# Editing a nanobody against a Streptomyces alpha/beta hydrolase

The target is an alpha/beta hydrolase from Streptomyces, or possibly one domain of it.

Target sequence: MVVAHSLGTVVAYEALCAERRHRDLTLVTLGSPLGIRNLVLDRLDPAPLSGRARWPGAVRAWTNVADGSDVVALVPELAPAFGEAVRDVRVHNGTHAHDARPYLTAAETGRAIAEALGMPGA

The site lay mostly in loops and was rich in arginine, including R20, R52, R54 and R60. It also offered the nonpolar side chains of L49, W55 and A85, and the acidic E84.

The binder was a 120-residue nanobody, numbered sequentially along its chain.

Starting sequence: QVQLQESGGGLVQAGGSLRLSCAASGSKTKIDNSDWDRQAPGKQRELVATIDSKGEPNYADSVKGRFTISRDNAKNTVYLQMNSLKPEDTAVYYCNALFRPDRTTIDQYWGQGTQVTVSS

Backbone model:
Amino acid sequence: MVVAHSLGTVVAYEALCAERRHRDLTLVTLGSPLGIRNLVLDRLDPAPLSGRARWPGAVRAWTNVADGSDVVALVPELAPAFGEAVRDVRVHNGTHAHDARPYLTAAETGRAIAEALGMPGA
Amino acid sequence: QVQLQESGGGLVQAGGSLRLSCAASGSKTKIDNSDWDRQAPGKQRELVATIDSKGEPNYADSVKGRFTISRDNAKNTVYLQMNSLKPEDTAVYYCNALFRPDRTTIDQYWGQGTQVTVSS
């Protein structure tokens, strides 16, 4: 399982795309800028074709967690660009909307991690 | 177990055409998304064409107007029609196919690659 926050989600995405072997990794992205056209999405490696980005090859399941007030997560839903299999989840982090700690302590993030680890009742 | 079988590669003169096929076997579901990549000797692998579950294609600028990706869901097969081939199209071509056993899970497979050589 890979959990990444903010600009770390770009590094994680590109690394997981470069892995071409069959793998069962779960990706959890927190406050991700990946969906931002021109600045991030269109500059990814591999580059998207017509705004359609490649699904990262090492990843079997992807949960994206975003606060709508997080200025880095300007495009809080990633499924439109990365594929319908992305599970987009909204959270409310309060006044520190982009900080890693509110994201990591959110019940929604905990549920995504528990599901990835195969824990019942997540 | 799902297996991808690529075929249709070979040697062709510049200006010629080839049709690559990528046939999936061992799957109960159809291909969701599929891509063709290529890798020339000493170069990084590059994305050439994509096709989604609705049949919408996308192409790298270097192949637009010359290559056509298509799919036949009844045969669980993806095709790459390559026209007006140039020596710079010489590469090993790899098929990738995504399967969705459920709404949020992706199973991804790569073919072994097929050689395309375009002579001048």
């Amino acid at each position: 399982m890979v959990v990444a926050h903010s600009l770390g989600t770009v590094v994680a995405y590109e690394a997981l795309c470069a892995e071409r072997r069959h793998r069962d990794l779960t990706l959890v992205t927190l406050g991700s800028p990946l969906g931002i056209r021109n600045l991030v999405l269109d500059r990814l490696d591999p580059a998207p074709l017509s705004g359609r980005a490649r699904w990262p090859g090492a990843v079997r399941a992807w949960t994206n967690v975003a606060d709508g007030s997080d200025v880095v997560a300007l495009v809080p839903e990633l499924a439109p660009a990365f594929g319908e299999a992305v599970r987009d989840v909204r959270v409310h982090n309060g006044t520190h909307a982009h900080d890693a700690r509110p994201y990591l302590t959110a019940a929604e993030t905990g549920r995504a991690i528990a599901e990835a680890l195969g824990m019942p009742g997540a | 177990q799902v297996q991808l079988q690529e075929s249709g590669g070979g040697l062709v003169q510049a200006g010629g055409s080839l049709r690559l096929s990528c046939a999936a076997s061992g799957s109960k579901t159809k291909i969701d998304n599929s891509d063709w990549d290529r890798q020339a000797p000493g170069k990084q692998r590059e994305l050439v064409a994509t096709i989604d579950s609705k049949g919408e294609p996308n192409y790298a600028d270097s192949v637009k107007g010359r290559f056509t990706i298509s799919r036949d869901n009844a045969k669980n097969t993806v095709y790459l029609q390559m026209n007006s081939l140039k020596p710079e199209d010489t590469a090993v071509y790899y098929c990738n196919a995504l399967f969705r056993p459920d709404r949020t899970t992706i199973d991804q497979y790569w073919g072994q690659g097929t050689q395309v050589t375009v002579s001048s």

Nothing here was measured, and every structure and outcome is a computed prediction.

At the start, binder D35 and D37 formed salt bridges with target R54, binder D52 with target R52, and binder D107 with target R60. The nanobody's CDR3 loop lay across target W55 and A85. Each round edited the best design so far, called the incumbent, and was judged against it.

## Round 1: T104->Y

When T104->Y was introduced in CDR3, the predicted complex with the target was tighter. Threonine had only grazed target R60, A61 and A85, whereas tyrosine rested against A85, V86 and R87. Framework residue W110 also gained contact with target R54. The broad ring probably covered surface that a short side chain could not reach. This variant became the incumbent.

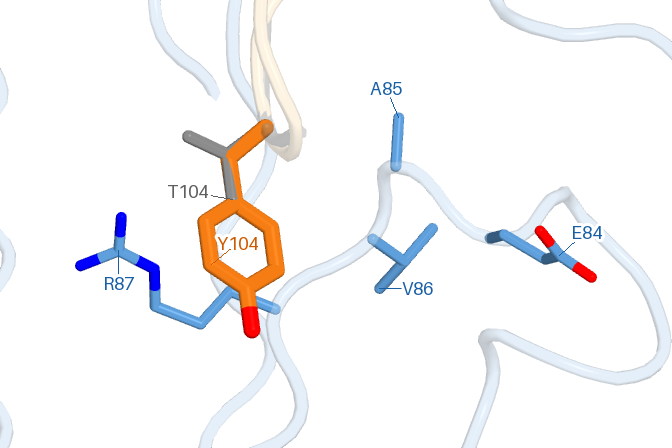
T104->Y beside target E84, A85, V86 and R87, with the old side chain in gray, the new one in orange and target residues in blue. Each close-up shows one of several predicted models, with close polar atoms joined by dashes; a bond that most other predictions lack is treated as absent in the text.

## Round 2: L98->G

The affinity of the L98->G variant was estimated to be close to the incumbent's. This CDR3 leucine had leaned on target W55, and glycine made no lasting contact. Removing a whole side chain at no evident cost suggested that the contact contributed little. The edit was not kept.

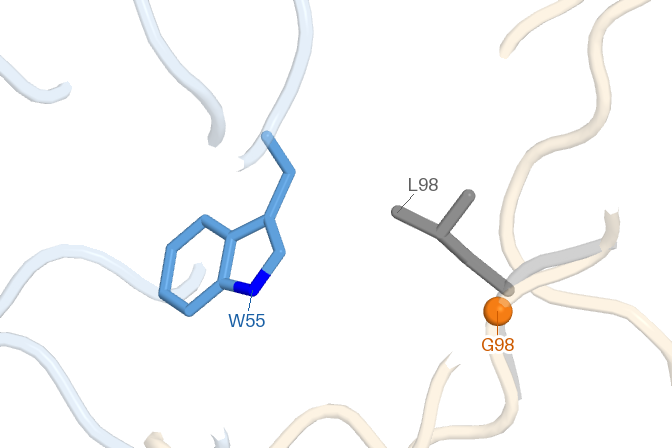
L98->G next to target W55.

## Round 3: D35->G/Y104->L

The complex with the binder bearing D35->G/Y104->L was predicted to be looser than with the incumbent. Glycine removed the salt bridge between CDR1 and target R54. Leucine at 104 still met target R87 but no longer covered A85 and V86, while binder Y109 gained contact with target R23. Either the lost charge pair or the reduced coverage could have been responsible. Both edits were dropped.

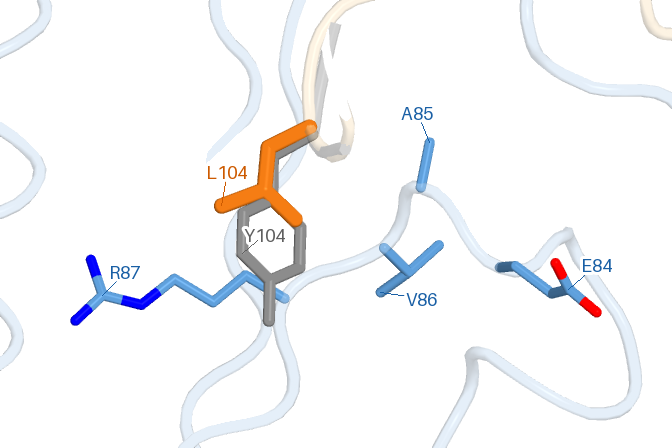
Y104->L with target E84, A85, V86 and R87.

## Round 4: I106->R

With I106->R in CDR3, the modelled complex was far weaker. Like isoleucine, arginine lay against target W55 and A85 and kept a backbone-to-backbone hydrogen bond with R60. Binder Y104 lost touch with target V86, but that small change hardly explained so large a drop. A plausible cause was the cost of placing a positive charge in a largely nonpolar spot near target R60. Isoleucine stayed.

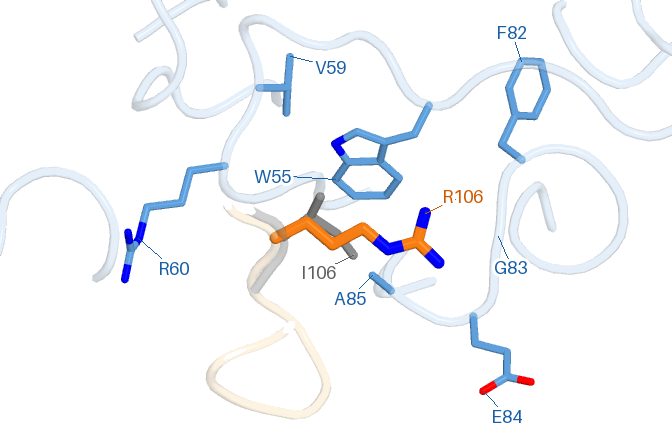
I106->R among target W55, V59, R60, F82, G83, E84 and A85.

## Round 5: R100->N/Q108->I

The estimated affinity of R100->N/Q108->I, both in CDR3, was about level with the incumbent's. Binder R100 had held target E84 through a salt bridge and a hydrogen bond to its backbone, while asparagine merely brushed A85. At 108, isoleucine gave up hydrogen bonds with target H22 and G57 and nestled against W55 and G57. Added nonpolar contact may have offset the polar losses, or neither may have mattered much. The incumbent stood.

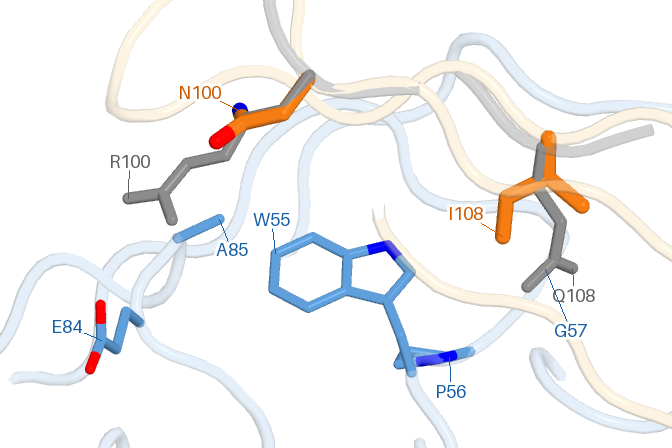
Q108->I and R100->N with target W55, P56, G57, E84 and A85.

## Round 6: L98->Y/P101->E

The complex formed with L98->Y/P101->E was likely no different in predicted strength. Tyrosine kept the contact with target W55 and added a hydrogen bond to its backbone. In the same loop, glutamate formed a salt bridge with target R60, which proline had scarcely reached, and binder Y109 met target R23.

However, binder R100 lost its salt bridge with target E84, and binder W110 left target R54. Gains and losses may have cancelled, and neither edit was kept.

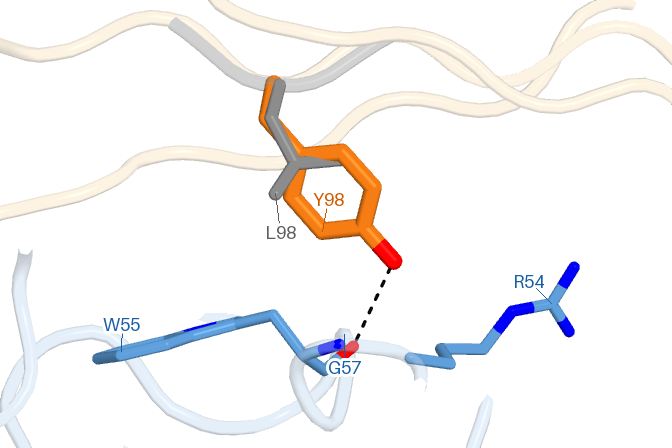
L98->Y near target R54, W55 and G57.

## Round 7: T105->E

When T105->E was introduced in CDR3, predicted binding was essentially unchanged. Simple contact with target R60 became a salt bridge, and binder Y109 gained a hydrogen bond and contact with target R23. Surface salt bridges often yield little, because both charges must shed water to pair, and target R60 already had a partner in binder D107. Threonine was retained.

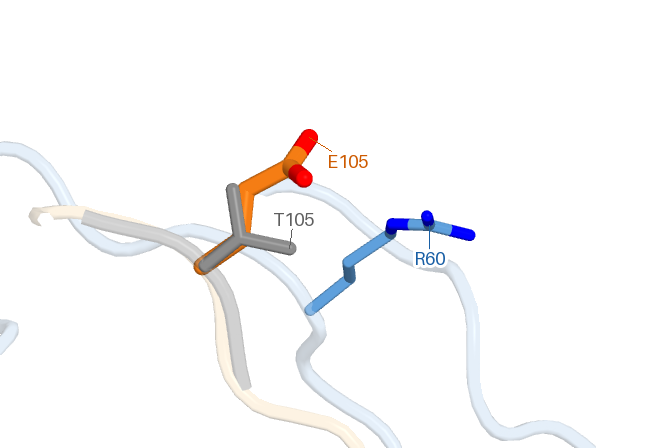
T105->E beside target R60.

## Round 8: L98->K/Q108->E

The L98->K/Q108->E variant's affinity was estimated to be near the incumbent's. Lysine, whose stem is nonpolar, touched target W55 as leucine had. Glutamate lost the hydrogen bonds that Q108 had made with target H22 and G57, and only skimmed W55 and G57. Both positions appeared tolerant, even of charge, but the pair was not adopted.

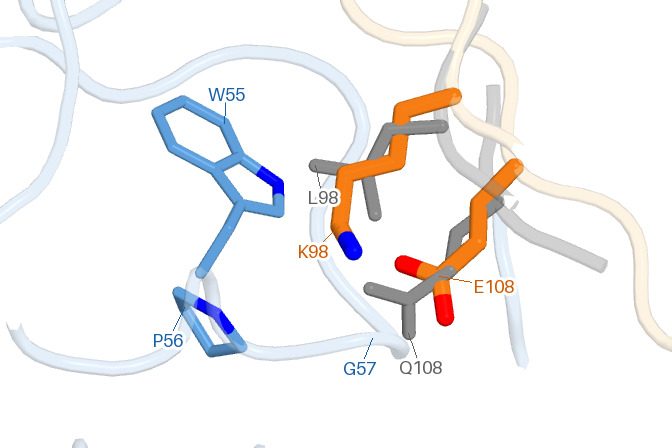
Q108->E and L98->K with target W55, P56 and G57.

## Round 9: T50->I

The binder bearing T50->I in CDR2 was expected to form a complex about as tight as the incumbent's. Isoleucine settled against target L49, which threonine had hardly reached, and binder Y109 met target R23. Meanwhile, binder N58 lost its hydrogen bond to target S50. A reasonable nonpolar match thus brought no net benefit, and it was left behind.

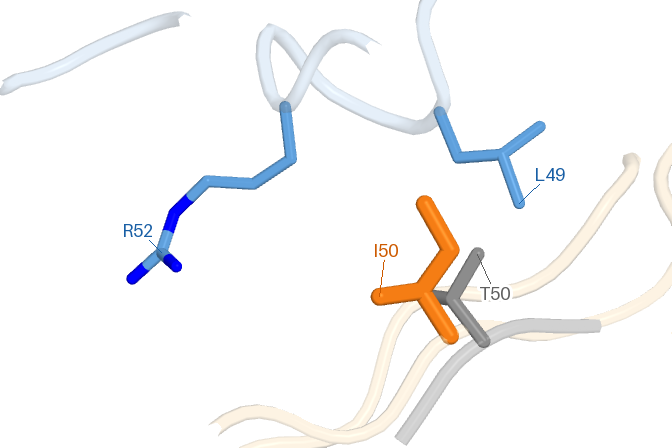
T50->I near target L49 and R52.

## Round 10: N58->A

Once N58->A was introduced in CDR2, the computed complex was tighter. Alanine kept the contact with target L49 but gave up the hydrogen bond to S50. Around it, binder T50 now pressed against target L49, and the backbones of binder E56 and P57 formed hydrogen bonds with target R52. The smaller side chain probably let this stretch sit closer to the target. The variant became the incumbent.

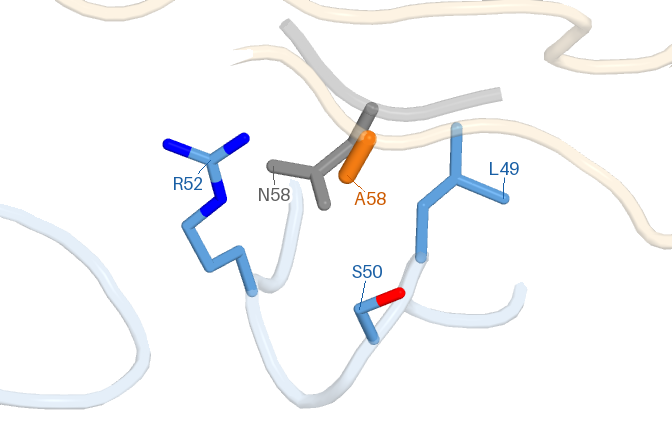
N58->A with target L49, S50 and R52.

## Round 11: L98->N/R103->K

The affinity of L98->N/R103->K, both in CDR3, was estimated to be higher than the incumbent's. Asparagine had only slight contact with target W55, and lysine remained at the fringe of E84 and A85, as arginine had been. Binder R100 gained a hydrogen bond to the backbone of target E84.

The edited residues' own contacts did not explain the gain, although a subtle shift of the loop might have. Neither edit could be credited alone, and both passed into the new incumbent.

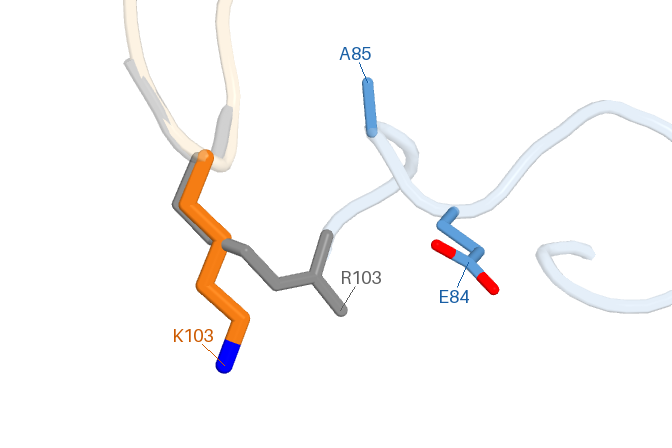
R103->K beside target E84 and A85.

## Round 12: D35->F/I106->M

The complex with D35->F/I106->M was predicted to be about as tight as with the incumbent. Phenylalanine replaced the salt bridge to target R54 with close contact, as aromatic rings often can beside arginine. Methionine preserved isoleucine's contacts with target W55, A85 and R60.

Elsewhere, binder L47 reached target R54 and binder Y109 hydrogen-bonded to target R23. Against that, binder D32 approached the like-charged target E84, binder R100 lost its hydrogen bond to that residue's backbone, and binder Y104 left target A85. The pair was not kept.

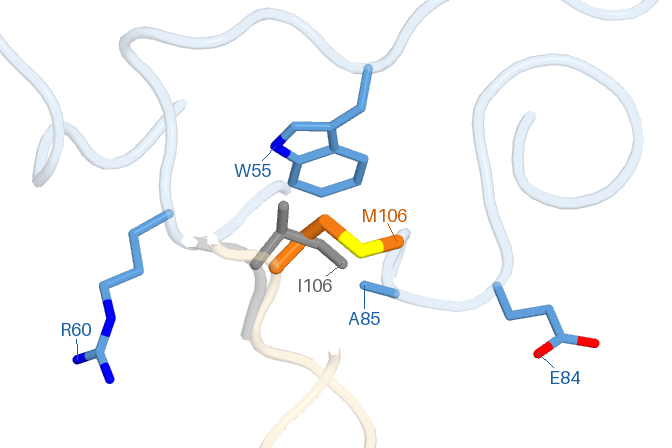
I106->M with target W55, R60, E84 and A85.

## Round 13: Y104->R

When Y104->R was introduced, the modelled complex was neither tighter nor weaker. Arginine kept contact with target R87 and exchanged the ring's coverage of A85 and V86 for hydrogen bonds to the backbone of E84 and V86. A long polar side chain could apparently serve here by different means. Tyrosine remained.

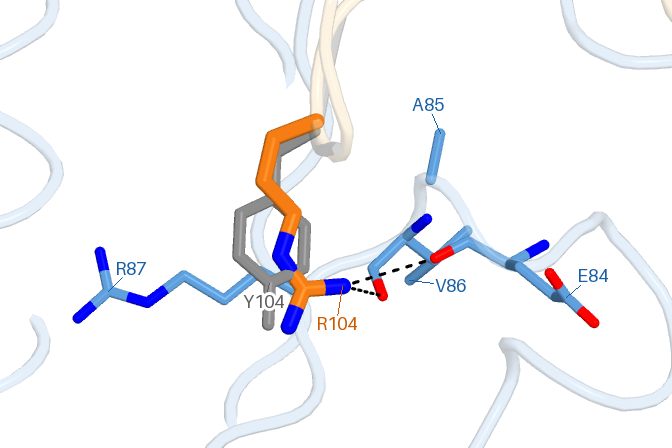
Y104->R against target E84, A85, V86 and R87.

## Round 14: Y104->F/I106->M

The Y104->F/I106->M variant's estimated affinity was similar to the incumbent's. Phenylalanine covered target V86 and R87, though not A85, and methionine again reproduced isoleucine's contacts. Binder R100 lost its contact with target A85 and its hydrogen bond to the E84 backbone. The tyrosine hydroxyl seemed dispensable, but the incumbent was unchanged.

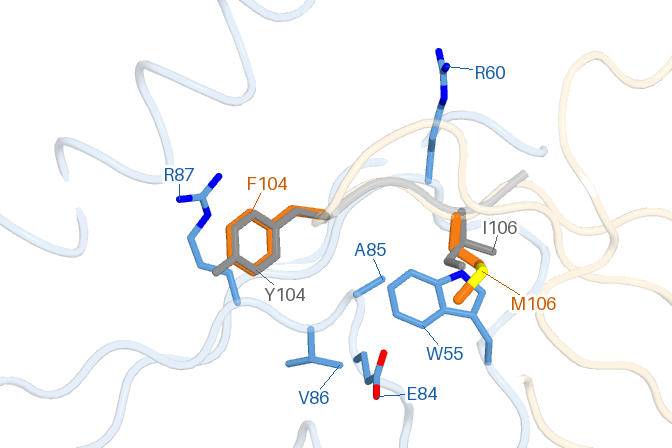
Y104->F and I106->M with target W55, R60, E84, A85, V86 and R87.

## Round 15: D52->N

The binder bearing D52->N in CDR2 was predicted to hold the target about as tightly as the incumbent. Aspartate had lain against target R52 in a salt bridge, whereas neutral asparagine made only glancing contact. The charge pair therefore seemed to add little. The edit was not carried forward.

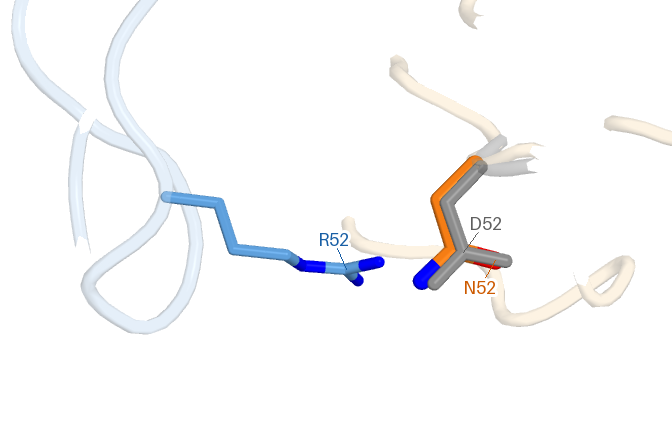
D52->N next to target R52.

## Round 16: D107->S

With D107->S in CDR3, predicted binding stayed about the same. The salt bridge to target R60 disappeared, and serine only brushed target R23. As with the acid added in round 7, pairing with R60 appeared to be worth little. Aspartate was retained.

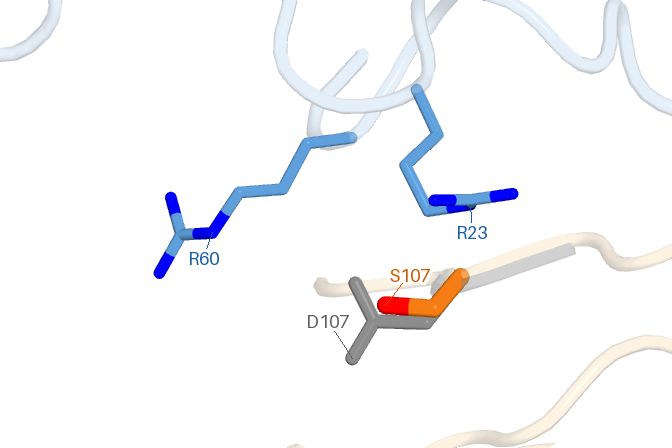
D107->S with target R23 and R60.

## The resulting design

The best design was the incumbent from round 11, carrying N58->A/L98->N/R103->K/T104->Y. It was predicted to bind far better than the starting nanobody, and its interface was modelled with confidence.

Final sequence: QVQLQESGGGLVQAGGSLRLSCAASGSKTKIDNSDWDRQAPGKQRELVATIDSKGEPAYADSVKGRFTISRDNAKNTVYLQMNSLKPEDTAVYYCNANFRPDKYTIDQYWGQGTQVTVSS

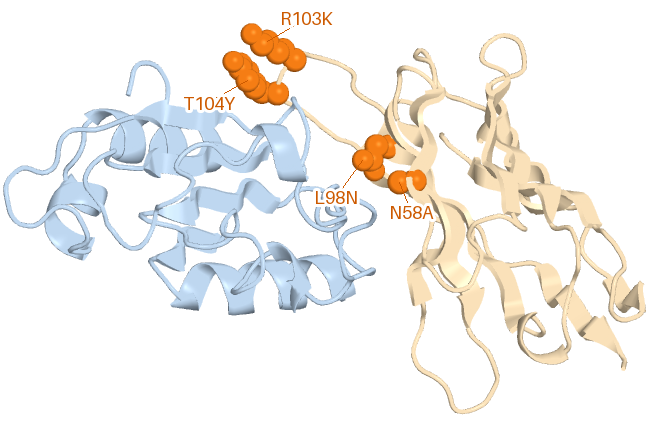
The whole final complex, with the target in pale blue, the binder in pale orange and side chains that differ from the start as orange spheres.

## What this target wants from a binder

The predictions favored an uncharged, nonpolar side chain at binder 106, against target W55 and A85, with its backbone bonded to R60. Isoleucine suited it, and methionine was tolerated in paired edits. At binder 104, they favored a large side chain reaching along the target's E84 to R87 stretch, with tyrosine, arginine and, in a paired edit, phenylalanine faring alike. At binder 58, they favored small alanine beside target L49, which probably let CDR2 approach target R52.

Despite the many target arginines, extra acids brought no predicted gain, and binder D52 and D107 could each be neutralized. Binder 98 accepted varied side chains, and N98 with K103 was favored only as a pair. The salt bridges from binder D35 and D37 to target R54 persisted, but neither was tested alone.

The predictions argued against combining glycine at binder 35 with leucine at 104 and, most strongly, against arginine at 106.